Fitting a nanobody to a DUF2116 zinc-ribbon protein

A binder for this site has to cover exposed hydrocarbon without leaving the polar groups beside it short of hydrogen bonds. The target is a DUF2116 family Zn-ribbon domain-containing protein from Croceimicrobium. Its helices present leucine, isoleucine, valine, alanine and methionine next to charged side chains, while a short strand adds a polar edge.

Target sequence: MRNCLACDGMIVGRIDKKFCDHNCRNAYHNDRNRSSRNYVQKVNRNLARNYRILEDLTENEVAEVTLPVLKAMGFDPQYFTSFVDDDSEGAIFFIYDLSYQQIANNLVIRIKELETYRNSA

Starting nanobody sequence: QVQLVETGGGLVQAGGSLRLSCAASGNTKIIAVSGWFRQAPGKQRELVAAINVYGGTDYADSVKGRFTISRDNTKGSVYLQMNSLKPEDTAVYYCAAISISSLGGDYDYWGRGTQVTVSS

Backbone model:
Amino acid sequence: MRNCLACDGMIVGRIDKKFCDHNCRNAYHNDRNRSSRNYVQKVNRNLARNYRILEDLTENEVAEVTLPVLKAMGFDPQYFTSFVDDDSEGAIFFIYDLSYQQIANNLVIRIKELETYRNSA
Amino acid sequence: QVQLVETGGGLVQAGGSLRLSCAASGNTKIIAVSGWFRQAPGKQRELVAAINVYGGTDYADSVKGRFTISRDNTKGSVYLQMNSLKPEDTAVYYCAAISISSLGGDYDYWGRGTQVTVSS
């Protein structure tokens, strides 16, 4: 007796058939991939939120903001796209084309546009 | 500078509802987070609910599922919808705000408060 991998219903047909129909096959494969899609979506949402926060601050000409205020606005420092370790200025974090640097003694994040920051490094 | 004014307080029976409003005036562009605090007589002031300018919210455990904070992005007004009110919700309710320029993420702007009284 052969059962469909998706619905556990009895399969009728060729011995190598694994699914009742196309819909069952698609449901099975979609379910297998759900948790990695959910994780990628979570990362993308956090990157987008962080980017929007930095973008708005830049548009309002805010060059410095403390980490506690950033976190209160929904910024999550775990999510960035890349970083550069500059011996003279320390680590610089990027969220796409926007960047920031944490100044450890004051827990202050400076928002620097990509062109200005990369050209000065 | 920012000024905050609360309205909507009053007397309500247990199980009832009230909606508090907080109007902000002045340089409201500097507001990063708005919140509602409450203080009952003899008790410490406690955070009830907070909302940031992107709609992210946080609630005290004692009000989750009963209270809803919201924000009108156009007017900058902040609201607290209080449902299923209990006598222990009786307190002075304060609107407060965190500035973008705050060093510690502290609430630096406060309203004068509005009394909410829930009778049994």

Residues are numbered sequentially along each chain, without an antibody numbering scheme. Every structure and every verdict on binding here comes from computation rather than measurement.

In the starting model, the binder's CDR1 rests Ala32 on target Met73 and Val33 on target Ala72. From CDR2, Asn52 hydrogen bonds to the backbone of those two target residues, and Tyr54 lies against a helical patch. CDR3 places Ile100 on target Leu57 and Val62, while binder Ser102 and Leu103 form backbone hydrogen bonds with target Thr66. All replacements are in the binder, and each mutant is built from and compared with the working design, meaning the best so far.

1. Ile98Val with Gly104Asn is predicted to be favorable for binding. In CDR3, Ile98 only grazes target Val69, and the shorter valine has no consistent contact. Asn104 brushes target Pro68 much as the glycine does. These contacts do not explain the gain, and neither replacement can be credited alone. Both enter the working design.

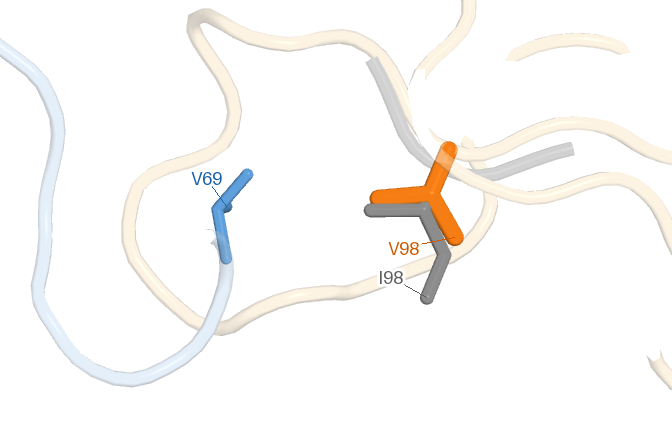
Ile98Val near target Val69, with the old side chain in gray, the new one in orange and the target's residues in blue. Dashes in these pictures mark polar contacts in a single prediction; the text counts only contacts that most of the models share.

2. With the Ala32Ser and Ser99Gly mutant, the prediction is that it binds the target worse. Position 32 still rests on target Met73, CDR3 position 99 still skims target Val69, and binder Ile100 even gains contact with target Met73. A hydroxyl may be unwelcome against methionine, or glycine may loosen the loop. Neither replacement is kept.

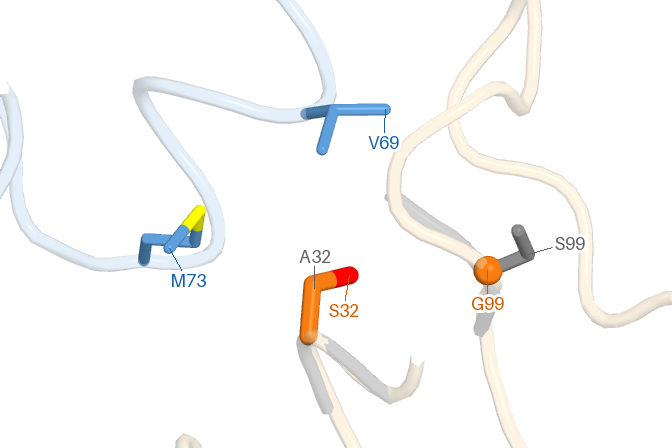
Ala32Ser and Ser99Gly beside target Val69 and Met73.

3. Tyr54Phe, modelled with the target, is strongly unfavorable. The CDR2 tyrosine lies against target Arg52, Ile53, Asp56 and Met73 and hydrogen bonds to that aspartate, whereas the mutant cannot be placed reliably. Phenylalanine lacks only the hydroxyl, which suggests that this polar group helps fix the ring in position. Tyrosine stays.

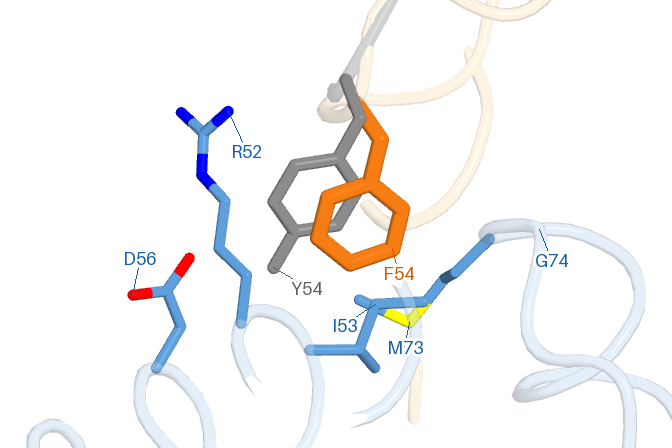
Tyr54Phe laid onto the earlier design's pose, with target Arg52, Ile53, Asp56 and Met73.

4. For Asn52Asp, Ile100Thr and Ser102Glu together, the computed verdict is highly detrimental. The original residues engage target Ala72 and Met73, Leu57 and Val62, and Thr66, respectively, and no dependable complex emerges without them. Two added negative charges and a more polar side chain on a hydrophobic patch are all plausible costs, but cannot be separated. The mutant is dropped.

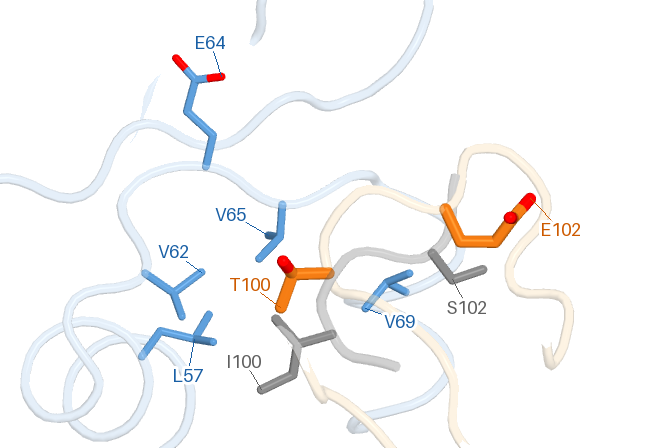
Ile100Thr and Ser102Glu among target Leu57, Val62, Glu64, Val65 and Val69.

5. For the Asn52Phe mutant, predicted affinity falls steeply relative to the working design. Binder Asn52 touches target Met73 and hydrogen bonds to the backbone there and at target Ala72. With phenylalanine, the binder's placement becomes uncertain. The ring cannot make those bonds and may be too large for the space, so asparagine remains.

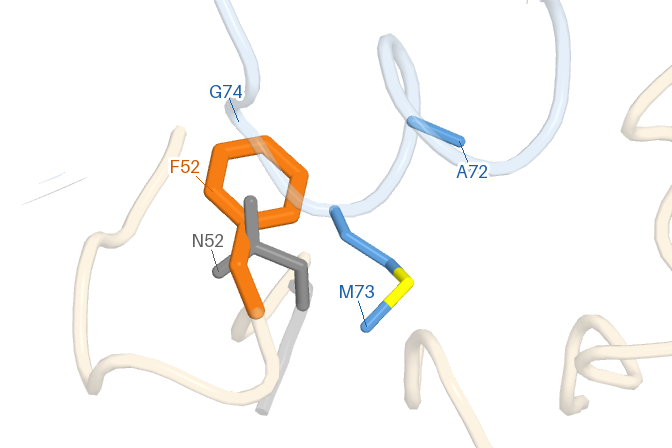
Asn52Phe beside target Ala72, Met73 and Gly74.

6. Against the target, Tyr54Phe with Ser102Thr makes for a much worse binder in the prediction. Phe54 sits against target Arg49 and Ile53, without the bond to target Asp56. Thr102 loses the backbone bond to target Thr66 and only brushes target Val69. Binder Val33 gains contact with target Met73, suggesting a shifted interface that fails to make up for the lost bonds. The pair is discarded.

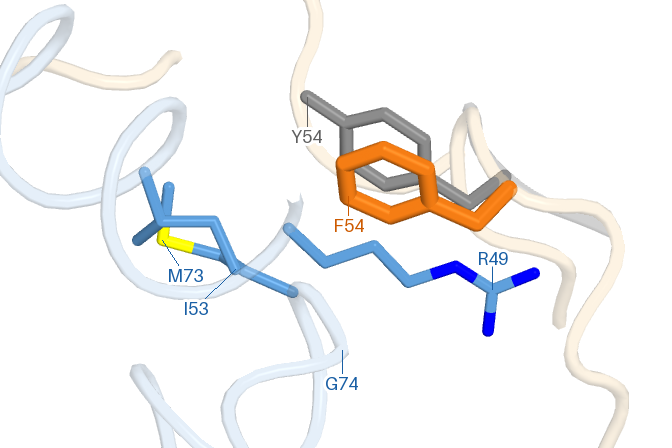
Tyr54Phe with the old binder laid onto the new pose, near target Arg49, Ile53, Met73 and Gly74.

7. Leu103Pro is predicted to be roughly neutral for binding. The backbone hydrogen bond from this CDR3 position to target Thr66 survives. Proline has no backbone NH to donate, so the bond presumably uses the carbonyl oxygen, which any residue can supply. With no clear gain, the working design keeps leucine.

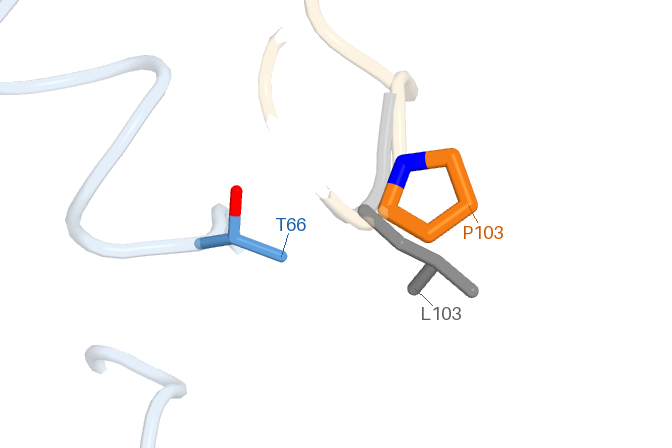
Leu103Pro beside target Thr66.

8. The Ser102Asn mutant is expected to bind the target far worse. Serine makes a backbone hydrogen bond to target Thr66, but asparagine yields no trustworthy arrangement of the two proteins. Even a backbone contact can depend on its side chain, and here the larger amide may crowd the interface or alter the loop's shape. Serine is retained.

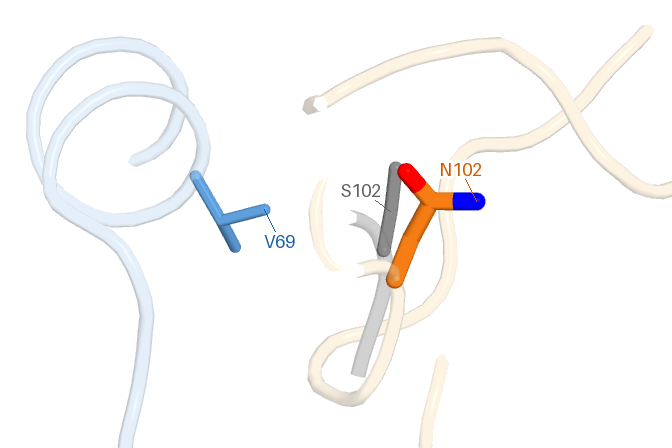
Ser102Asn near target Val69.

9. Ile100Met, modelled with the target, is unfavorable. Isoleucine covers target Leu57 and Val62, while methionine keeps the first and trades the second for target Met73. Both side chains are hydrophobic, so shape is the likely issue: a long, flexible chain seems to suit this patch less well than a branched one. Methionine is not adopted.

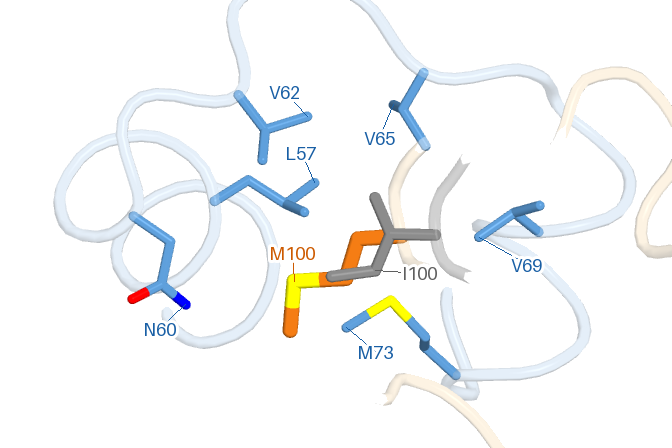
Ile100Met among target Leu57, Asn60, Val62, Val65, Val69 and Met73.

10. For Asn52Ser, Ile100Phe and Gly105Asn, the computed verdict is severely detrimental. No reliable pose is available to inspect. Serine may be too short to reach the backbone of target Ala72 and Met73, and phenylalanine too bulky against target Leu57 and Val62. CDR3 Gly105, which skims target Pro68 and Val69, may also have little room to grow. None is carried forward.

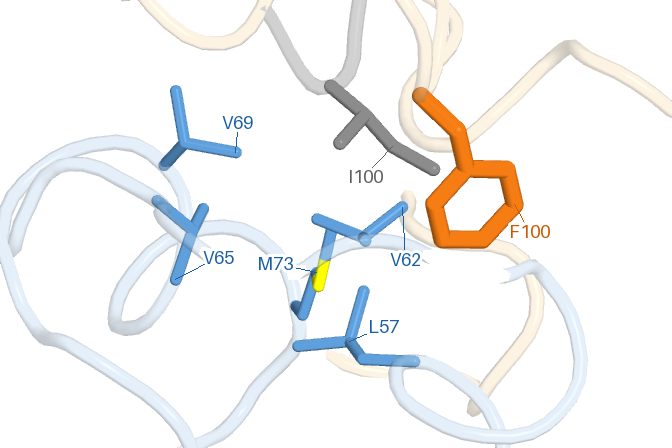
Ile100Phe among target Leu57, Val62, Val65, Val69 and Met73.

11. For the Asn52Gly, Tyr54Arg and Gly105Asp mutant, predicted affinity drops sharply. Both hydrogen-bonding CDR2 side chains are replaced, and a charge arrives near the nonpolar target Pro68 and Val69. Arginine could in principle pair with target Asp56, but the modelled complex is too uncertain to support that idea or to assign blame. The working design stands.

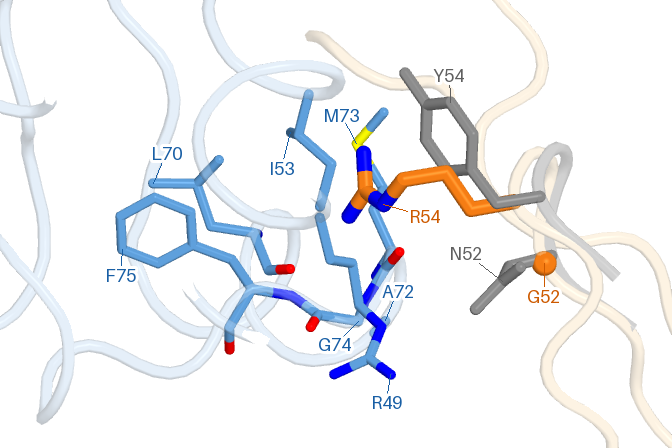
Tyr54Arg and Asn52Gly laid onto the earlier design's pose, near target Arg49, Ile53, Ala72 and Met73.

12. Against the target, Asn52Ile, Ser99Val and Ser102Trp make for a far worse predicted binder. The mutant finds no convincing position. Isoleucine cannot reproduce the amide's bonds to target Ala72 and Met73, valine adds bulk near target Val69, and tryptophan may obstruct the loop's approach to target Thr66. Any of these could contribute, and all are left behind.

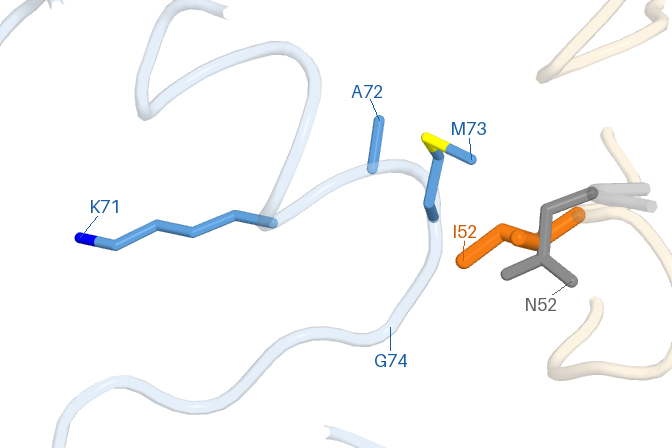
Asn52Ile laid onto the earlier design's pose, beside target Lys71, Ala72, Met73 and Gly74.

13. Ser102Phe is predicted to be very unfavorable for binding. Where serine supports a backbone bond to target Thr66, phenylalanine leaves the complex poorly defined. A polar amide and a nonpolar ring have now each fared badly here as single replacements, which points to size, or a particular role for serine, more than polarity. Serine stays.

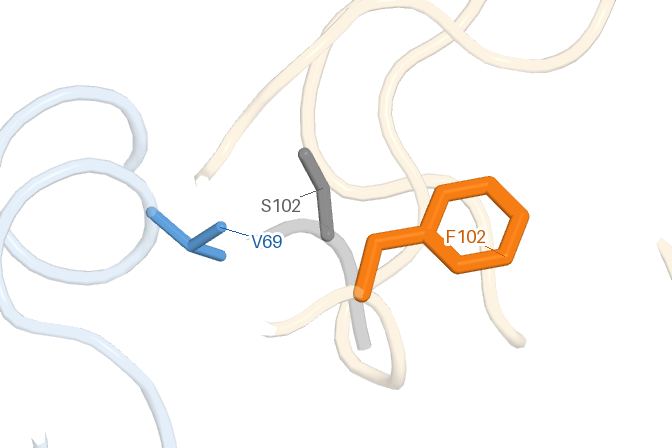
Ser102Phe near target Val69.

14. With the Ile100Val mutant, the prediction is that it binds the target better. Valine touches target Leu57 and Val62 just as isoleucine does, so the contacts alone do not explain the gain. It keeps the branched, nonpolar shape with one carbon fewer, which may let CDR3 settle more comfortably. Val100 joins the working design.

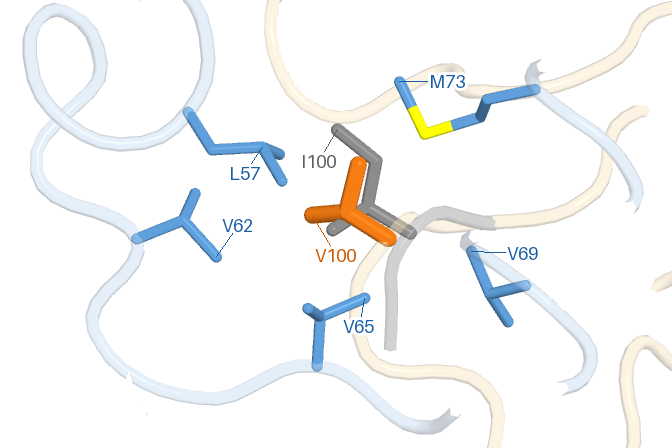
Ile100Val among target Leu57, Val62, Val65, Val69 and Met73.

15. Thr28Ile, Ser101Tyr and Leu103Pro, modelled together with the target, are favorable. CDR1 position 28 has no lasting contact before or after. In CDR3, Tyr101 leans on target Val62 where serine has no regular partner, and Pro103 preserves the bond to target Thr66. Binder Tyr54 stops packing against target Asp56 but keeps its hydrogen bond. The new ring contact is a plausible benefit, though no mutant isolates it. All three are carried forward.

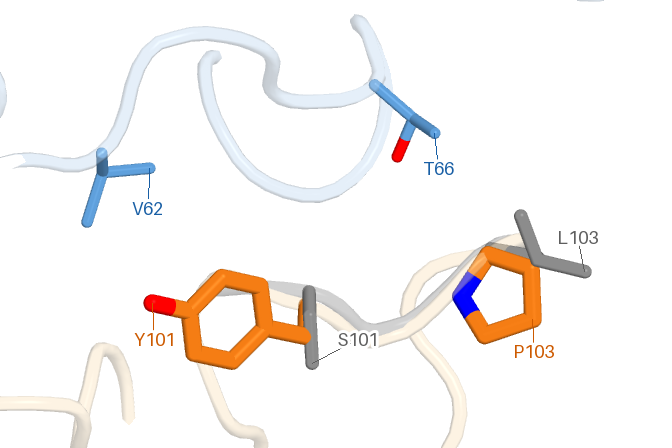
Leu103Pro and Ser101Tyr beside target Val62 and Thr66.

16. For Pro103Ile, the computed verdict is essentially inconsequential. The backbone bond to target Thr66 persists, and binder Tyr54 regains its packing against target Asp56. Leucine, proline and isoleucine all support the same bond, suggesting that position 103 works mainly through its backbone. Proline remains in the working design.

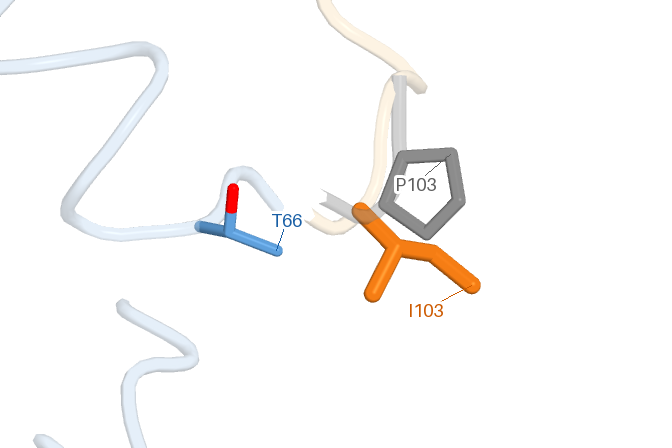
Pro103Ile beside target Thr66.

17. For the Val33Gly and Ser99Asn mutant, predicted affinity falls far below that of the working design. Glycine removes the CDR1 side chain that covers target Ala72, while asparagine enlarges a residue lying close to target Val69. Lost packing and crowding are both possible, but the model offers no credible pose to distinguish them. Neither replacement is kept.

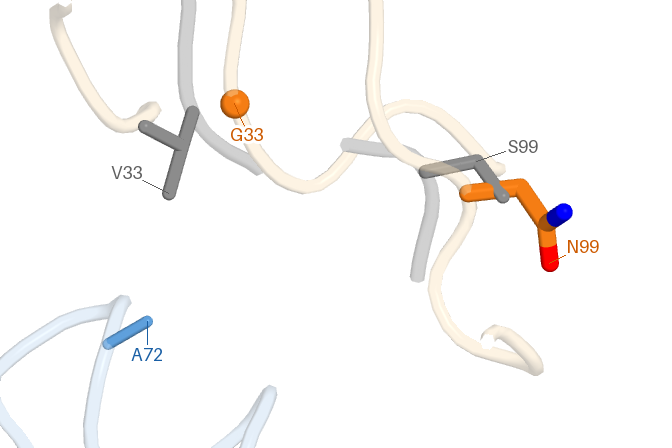
Val33Gly and Ser99Asn with target Ala72.

18. Against the target, Tyr54Gln is expected to make for a worse binder. Glutamine keeps contact with target Ile53, reaches target Arg49 and hydrogen bonds to target Arg52, but gives up target Met73 and the bond to target Asp56. Its ability to form a substitute hydrogen bond may be why the setback is milder than with phenylalanine, although the two arise in different working designs. Tyrosine is retained.

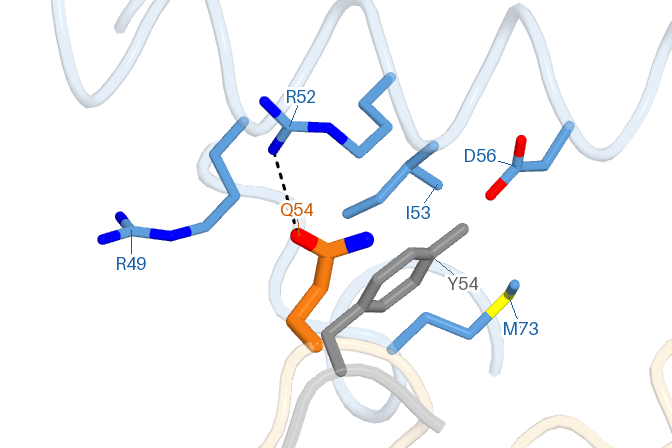
Tyr54Gln among target Arg49, Arg52, Ile53, Asp56 and Met73.

The best design overall is mutant 15, which carries Thr28Ile, Ile98Val, Ile100Val, Ser101Tyr, Leu103Pro and Gly104Asn. It is predicted to bind far better than the starting nanobody, with moderate confidence in the modelled interface. In that model, binder Lys29 also rests against target Asn60.

Final nanobody sequence: QVQLVETGGGLVQAGGSLRLSCAASGNIKIIAVSGWFRQAPGKQRELVAAINVYGGTDYADSVKGRFTISRDNTKGSVYLQMNSLKPEDTAVYYCAAVSVYSPNGDYDYWGRGTQVTVSS

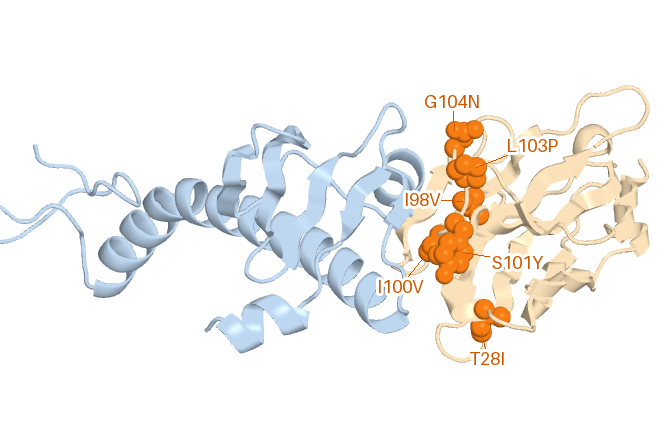
The whole final complex, with the target in pale blue, the binder in pale orange and the side chains that differ from the start as orange spheres.

For this target, the predictions favor a binder that sets well-placed hydrogen bonds beside modest hydrophobic contacts. In CDR2, that means asparagine at 52 to engage the backbone of target Ala72 and Met73, and tyrosine at 54, with a ring for the helical surface and a hydroxyl for target Asp56. In CDR1, they favor keeping the small, nonpolar Ala32 and Val33, although both are changed only alongside other residues.

In CDR3, the predictions favor a compact, branched hydrophobe at 100 against target Leu57 and Val62, with valine ahead of isoleucine and methionine behind. Serine is preferred at 102, while 103 holds its backbone bond to target Thr66 as leucine, proline or isoleucine. Tyrosine at 101 adds cover for target Val62, but its benefit is seen only in combination, as is that of binder Ile28, Val98 and Asn104. The changes to avoid, by these predictions, are enlarging binder Ser102, removing the hydroxyl or ring of Tyr54, and giving up the amide of Asn52.